# Shaping a minibinder for a bacterial homeodomain

The target is a bacterial phBC6A51-type homeodomain-containing protein, possibly just one domain of it. The site is largely helical, with greasy patches and charged side chains, and the binder is a 94-residue miniprotein.

Target sequence: MLNPTILKRQQQQKELLLQQLKKTPIIQIACEKIQLSRATYYRWRKEDTEFQQAIDQALSEGTKLINDLAESQLLTAIRNNKMPAIIFWLKHHHQNYSNKVQISGELKTQNQELSPEQENLMKQALRLAGLPEN

Starting binder: SPLMKYIKYLIKLMEKSPPEERPIIAILVIALVLILAAIEAGGADPAAVAIAEEFMDSFPENEEPPPPYDPDYPPKPDDPNYEEELERLKKKNQ

The two are predicted to dock like this:
């Protein structure tokens, strides 16, 4: 039943997936890029404890990149008085920033207000993630 | 705009993703929307644009995300793991 060629290919696919998740920690995107089915990914994750641990580490690393990007853009939004983005980020990350942010209604309003379509996309993302829209 | 296309793809992907995978996608959507708004106002941070471009390089060419995970869905013949997945499904039917 063991086939060394298959085992080697699968190990190479696992390593490729780890590298993808460190950059883009979104399972469907990473799987599609390396042509791995999600069914196979979830089966491997369940059956291979070492792979599960490596995946969780890669996801944590990639998540840090996305959080850093979002934090950077939220600081820009504070300068441009885009309060819905600020409120969303604070509610999602409240333990990291609960004592650091003070409400300021006097930020500059030079604005780059979101278009109605952009606002709807943000609201839709919040709703789908189960996060407060207010 | 190419960025708007990817934002819309991510929204569709969230609909097809398990709830536990959605928050990180939502955070990315919000970041990309804010970058897009800054680009349109002429004030985007070049470093943020570069990072967004790296994420867009990871996106598939298709505009539709793959269907939700289904462990019982039969494998496609062009799947590199086709034989292994067929064997798994045969054992499941025992």
């Amino acid at each position: 039943m063991l086939n060394p060629t298959i085992l080697k290919r699968q190990q190479q696919q696992k390593e490729l997936l780890l590298q993808q998740l460190k950059k883009t920690p979104i399972i469907q995107i990473a799987c599609e890029k390396i042509q791995l089915s999600r069914a196979t990914y979830y089966r491997w994750r369940k059956e291979d404890t070492e792979f599960q641990q490596a995946i969780d580490q890669a996801l944590s690393e990639g998540t840090k990149l996305i959080n850093d990007l979002a934090e950077s853009q939220l600081l820009t939004a504070i300068r441009n008085n885009k309060m819905p983005a600020i409120i969303f980020w604070l509610k999602h990350h409240h333990q990291n920033y609960s004592n650091k942010v003070q409400i300021s209604g006097e930020l500059k309003t030079q604005n780059q207000e979101l278009s109605p379509e952009q606002e709807n996309l943000m609201k839709q993302a919040l709703r789908l993630a189960g996060l407060p829209e207010n | 705009s190419p960025l708007m296309k990817y934002i819309k793809y991510l929204i569709k992907l969230m609909e097809k993703s398990p709830p536990e995978e959605r928050p990180i996608i939502a955070i990315l959507v919000i970041a990309l929307v804010l970058i897009l708004a800054a680009i349109e106002a002429g004030g985007a941070d070049p470093a943020a644009v570069a990072i967004a471009e790296e994420f867009m390089d990871s996106f598939p060419e298709n505009e539709e995300p793959p269907p939700p995970y289904d462990p019982d869905y039969p494998p496609k013949p062009d799947d590199p793991n086709y034989e292994e997945e067929l064997e798994r499904l045969k054992k499941k039917n025992q």

Every structure and binding effect here is inferred by computation, and none has been observed. Each design alters the binder and is compared with the parent, the best design up to that point.

## Ala48 to Val

Does the binder attach better with Ala48 changed to Val? No, it is predicted to attach less well. Either side chain, in the third helix, only grazes target Leu69 and Gln73, so the contacts leave the loss unexplained.

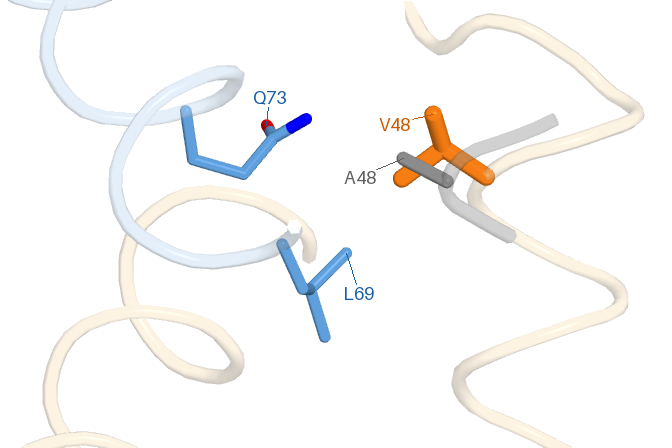
Ala48 to Val near Leu69 and Gln73, with the old side chain gray, the new one orange and target residues blue. Here and below, any dashes link polar atoms that lie close in one sampled model; the text follows the consensus of the predictions, so the two can differ.

## Ile30 to Val

Would Ile30 to Val make the complex more or less stable? About equally stable, in the model. Isoleucine in the second helix rests against target Met122 and Leu126, which the shorter valine hardly reaches. Slight trimming seems tolerable, but the parent stays.

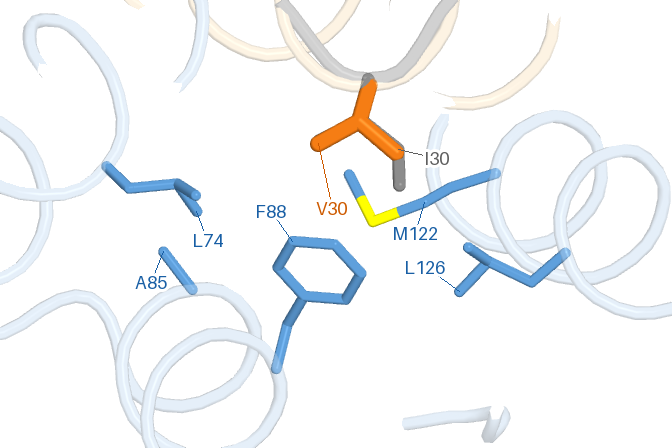
Ile30 to Val with target Leu74, Met122 and Leu126.

## Glu21 to Lys and Ile24 to Val

What should we expect Glu21 to Lys and Ile24 to Val to do to binding? Probably weaken it. Binder Glu21 lies against target Ile27, forms a salt bridge with Arg38 and hydrogen-bonds to Tyr42; the positive lysine keeps none of this. Valine meanwhile loosens the hold on target Thr63 and Ile66. Either second-helix change could be responsible.

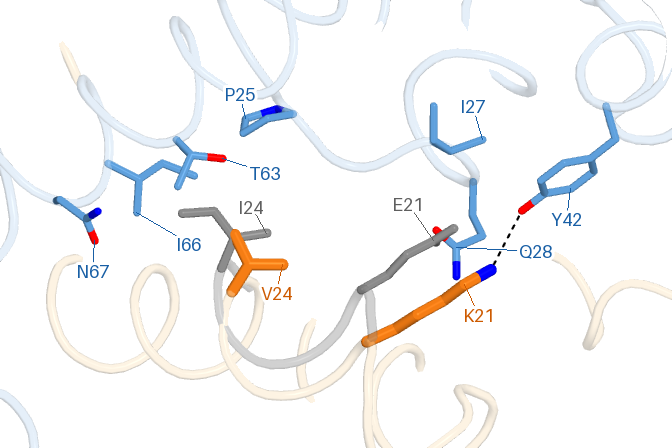
Glu21 to Lys and Ile24 to Val with target Ile27, Tyr42, Thr63 and Ile66.

## Ala38 to Gly

How should we rate Ala38 to Gly? Most likely neutral for predicted binding. This second-helix position has no lasting contact with the target before or after.

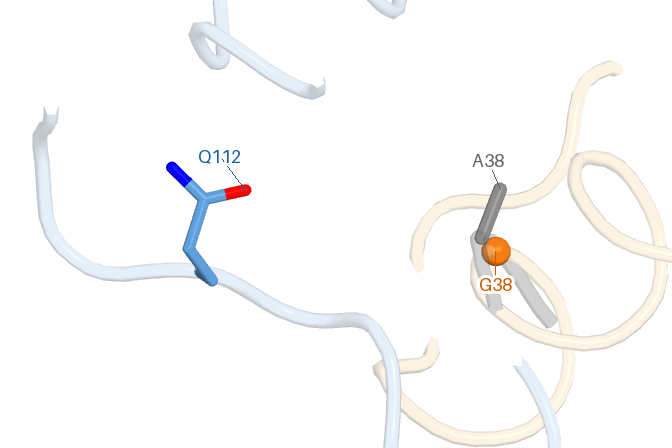
Ala38 to Gly near target Gln112.

## Asn81 to Asp and Arg88 to Glu

Do Asn81 to Asp and Arg88 to Glu improve attachment? No, it is modelled about as before. Loop position 81 gives up hydrogen bonds to target Arg9 and Gln13. In the fourth helix, Arg88 sits near the like charge of target Arg43; glutamate nestles against that arginine but approaches the negative Glu47. Gains and losses may cancel.

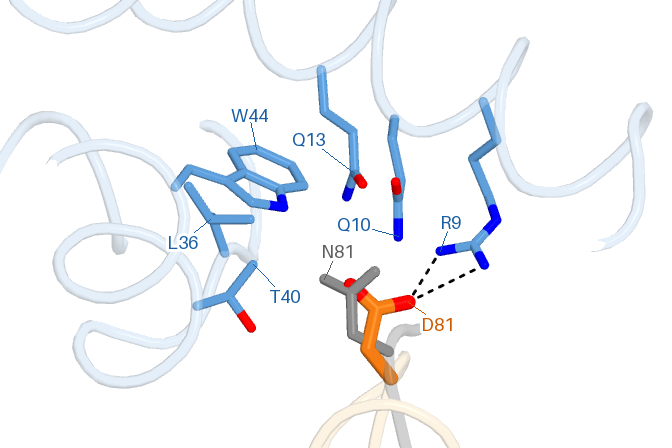
Asn81 to Asp with target Arg9, Gln13 and Thr40.

## Lys16 to Arg and Arg88 to Tyr

With Lys16 to Arg and Arg88 to Tyr, is the complex more or less stable? More stable, by prediction. Uncharged tyrosine lies against target Arg43, plausibly relieving repulsion. In the first helix, lysine skims target Arg38, while arginine finds no lasting partner. Binder Ser17 and Glu21 also gain hydrogen bonds to target Gln28. This design cannot divide the credit, and both changes carry forward.

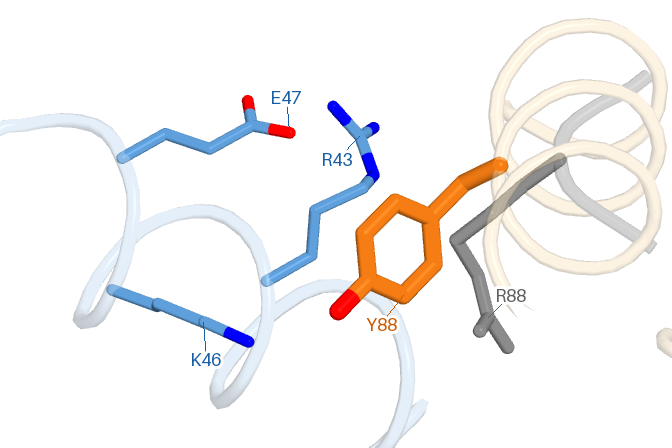
Arg88 to Tyr with target Arg43, Lys46 and Glu47.

## Ile27 to Ser

What might Ile27 to Ser do to binding strength? Probably nothing, according to the model. The small, polar serine gives up the second helix's snug contact here with target Ile66. Binder Ile30 newly meets target Trp89, perhaps compensating. The parent is unchanged.

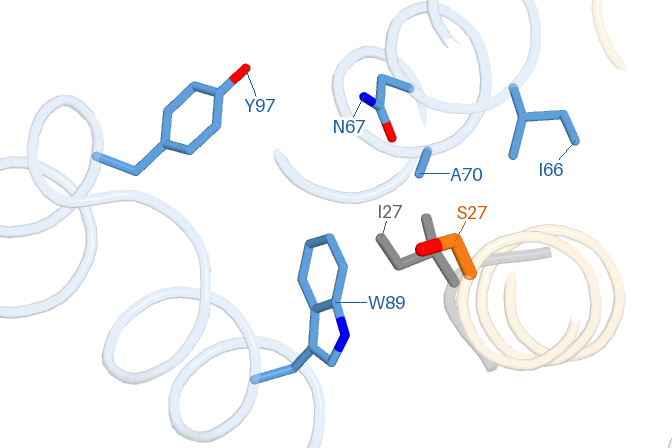
Ile27 to Ser with target Ile66, Asn67 and Trp89.

## Asp45 to Thr and Phe59 to Val

Are the loop changes Asp45 to Thr and Phe59 to Val beneficial or harmful? Their expected effect is neutral. Position 45 stays out of steady contact, and valine still reaches target Ile29, so the aromatic ring appears dispensable. Neither change is kept.

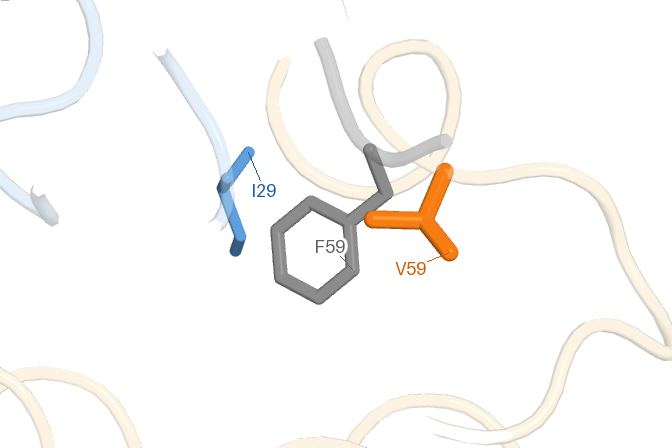
Phe59 to Val beside target Ile29.

## Ser58 to Asn

Does Ser58 to Asn help the binder attach? Yes, it is predicted to attach better. Serine in the third helix hydrogen-bonds to target Thr24. The longer asparagine keeps that bond, adds one to target Lys33 and leans on Ile29. This reach apparently outweighs the contacts that binder Phe59 and Pro60 lose, and the design becomes the parent.

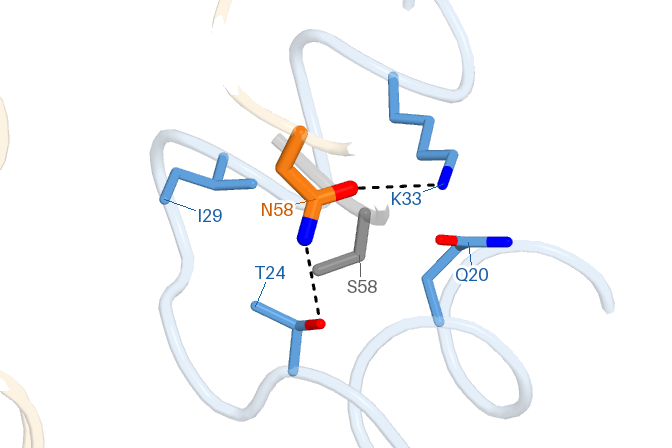
Ser58 to Asn with target Thr24, Ile29 and Lys33.

## Asn81 to Tyr

Would Asn81 to Tyr stabilize or destabilize the complex? The modelled complex is less stable. Asparagine now hydrogen-bonds to target Arg9 and Gln10 and touches Thr40. Tyrosine spreads over these, reaches target Leu36 and Trp44, and hydrogen-bonds to Gln13 instead. The broader contact may not repay the original bonds.

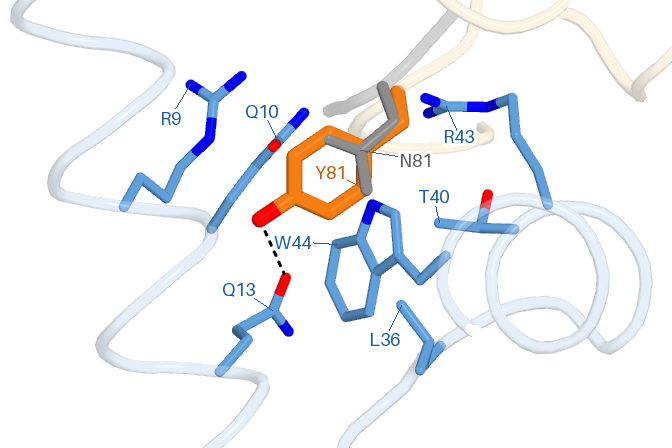
Asn81 to Tyr among target Arg9, Gln10, Gln13, Leu36, Thr40 and Trp44.

## Leu13 to Arg

What would Leu13 to Arg do to binding? It is expected to weaken it greatly. Leucine in the first helix fits against target Gln28 and Ile29. Arginine keeps Gln28 and gains a salt bridge with target Glu32, but leaves Ile29, while binder Asn58 loses its hold on Ile29 and Lys33. A charge seems a poor substitute for greasy packing here.

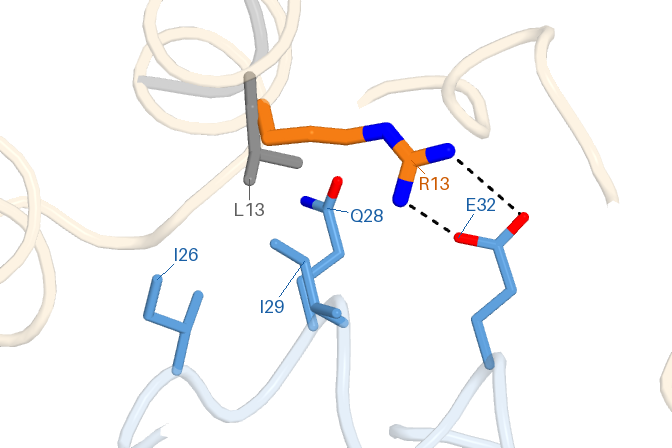
Leu13 to Arg with target Gln28, Ile29 and Glu32.

## Leu13 to Asn

How does Leu13 to Asn rate? Most likely harmful to predicted binding. Asparagine also keeps target Gln28 and abandons Ile29, as again does binder Asn58. Although binder Tyr9 moves onto Ile29, both replacements suggest that position 13 needs a nonpolar side chain.

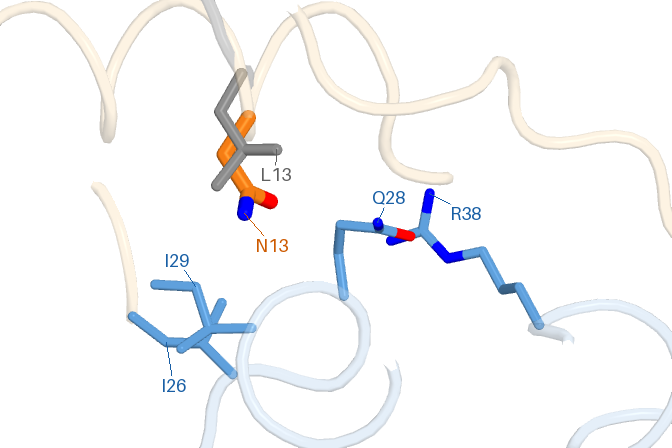
Leu13 to Asn with target Gln28 and Ile29.

## Glu85 to Tyr

Is attachment better after Glu85 to Tyr? No, the prediction is poorer. From the fourth helix, glutamate touches target Ala39, hydrogen-bonds to Thr40 and pairs its charge with Arg43. Tyrosine merely brushes Arg43, and losing those polar links probably explains the drop.

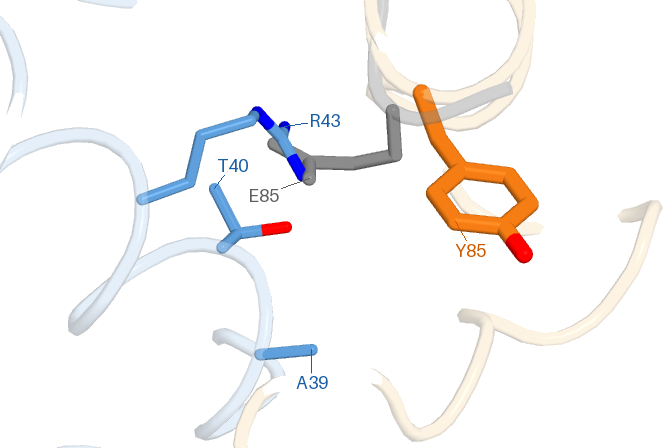
Glu85 to Tyr with target Ala39, Thr40 and Arg43.

## Arg16 to Lys

Would returning Arg16 to Lys raise or lower stability? Computed stability falls. Arginine only skims target Gln28 and Arg38, and lysine makes no lasting contact, so direct contacts explain little. Still, this reversal suggests that the arginine contributes in its own right.

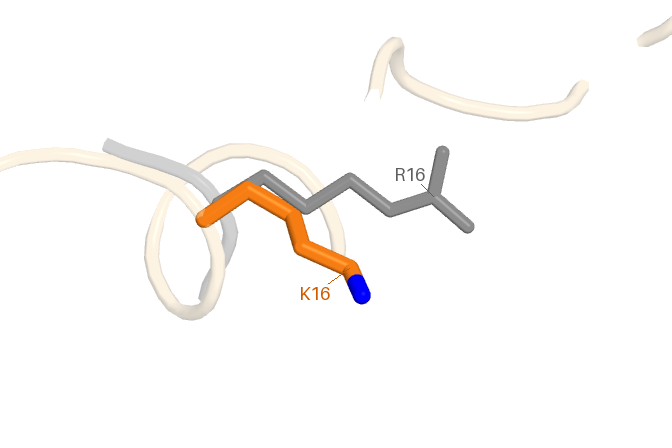
Arg16 to Lys, with no target residue close enough to be drawn.

## Asn81 to Glu

What do we expect of Asn81 to Glu? Probably weaker binding. Despite its negative charge, glutamate forms no salt bridge with target Arg9 and loses the hydrogen bonds to Arg9 and Gln10. Binder Asp79 also loses its bond to target Ser37. Like tyrosine, glutamate may be too long for this loop position.

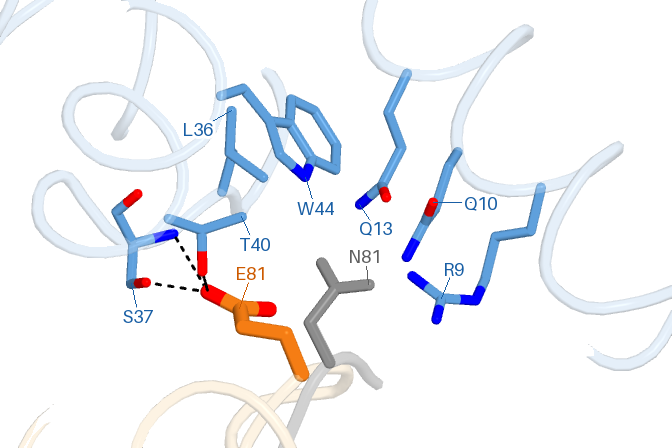
Asn81 to Glu with target Arg9, Gln10, Ser37 and Thr40.

## Ser17 to Ala

How should we judge Ser17 to Ala? Most likely beneficial to predicted binding. This loop serine hydrogen-bonds to target Gln28, which alanine scarcely touches, so the local contacts do not explain the gain. Elsewhere, binder Glu84 gains links to target Gln10 and Arg43, which may help. This design is the new parent.

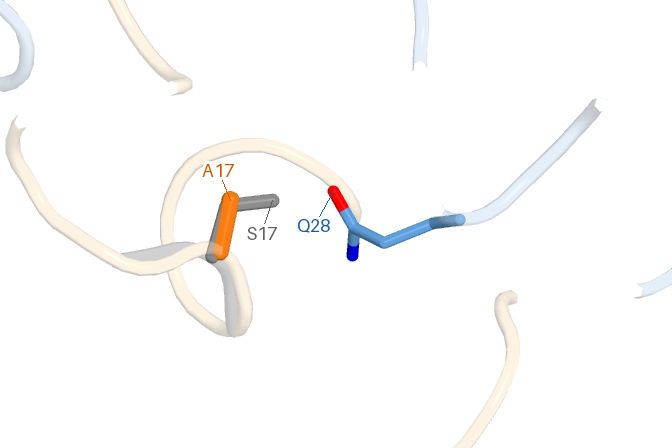
Ser17 to Ala beside target Gln28.

## Tyr9 to Arg and Tyr88 to Lys

Does the binder attach better with Tyr9 to Arg and Tyr88 to Lys? No, it is predicted to attach far less well, and its position on the target shifts. Tyr9 in the first helix grazes target Ile29, and Tyr88 rests on target Arg43; neither replacement holds a contact. A positive charge near Arg43 may be unwelcome, but the two effects cannot be separated.

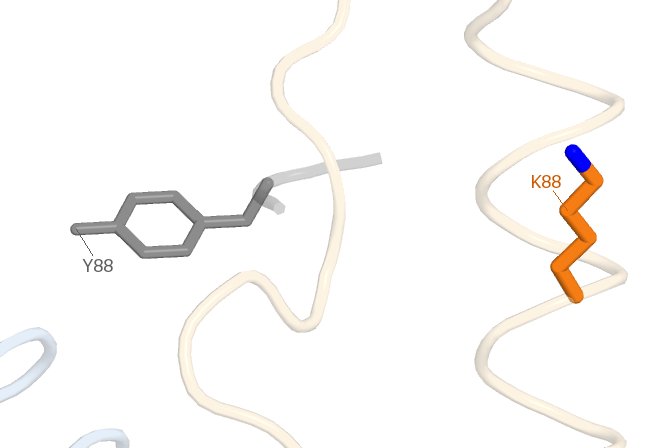
Tyr88 to Lys, with the old binder laid onto the new pose and no target residue close enough to be drawn.

## Arg16 to Phe and Arg22 to Lys

Is the complex more or less stable with Arg16 to Phe and Arg22 to Lys? Less stable, as modelled. Position 16 still only grazes target Gln28. In the second helix, Lys22 keeps contact with target Ala129 but loses arginine's hydrogen bond to the Leu128 backbone. That loss could matter, though so could removing Arg16.

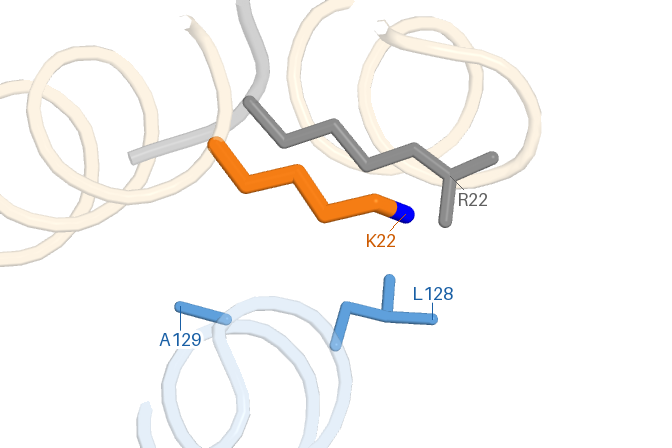
Arg22 to Lys with target Leu128 and Ala129.

## The resulting binder

The best design carries Lys16 to Arg, Ser17 to Ala, Ser58 to Asn and Arg88 to Tyr. Its predicted binding is far better than the starting binder's, and its interface is modelled with confidence.

Final binder: SPLMKYIKYLIKLMERAPPEERPIIAILVIALVLILAAIEAGGADPAAVAIAEEFMDNFPENEEPPPPYDPDYPPKPDDPNYEEELEYLKKKNQ

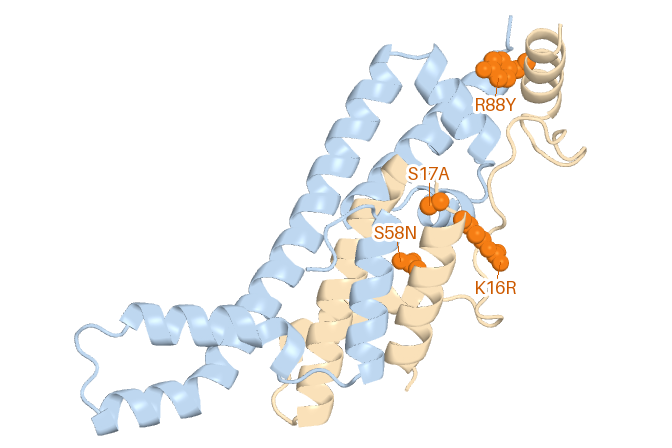
The whole final complex, with the target pale blue, the binder pale orange and side chains that differ from the start as orange spheres.

## What does this target want?

The predicted interface rests on nonpolar side chains in the binder's first two helices, including Met14, Ile24, Ile30, Ala31 and Leu34. These cover the target's Ile66 to Leu74 and Leu121 to Ala129 stretches. Smaller residues are tolerated at binder positions 27 and 30, without benefit.

Around target Ile29, the predictions favor a greasy Leu13 and an Asn58 that reaches both Thr24 and Lys33 of the target. Near target Arg43, they favor an acidic Glu85 and, less certainly, an uncharged aromatic Tyr88. Binder position 81 prefers compact asparagine, though aspartate is tolerated in a paired change. Arg16 and Ala17 are favored for unclear reasons, while the case for keeping Glu21 and Arg22 rests on paired changes.

The predictions argue against polar residues at binder position 13, long ones at 81, valine at 48, tyrosine at 85 and positive charges at 9 and 88 together. An added salt bridge or broader contact does not guarantee stronger predicted binding when it displaces an existing fit.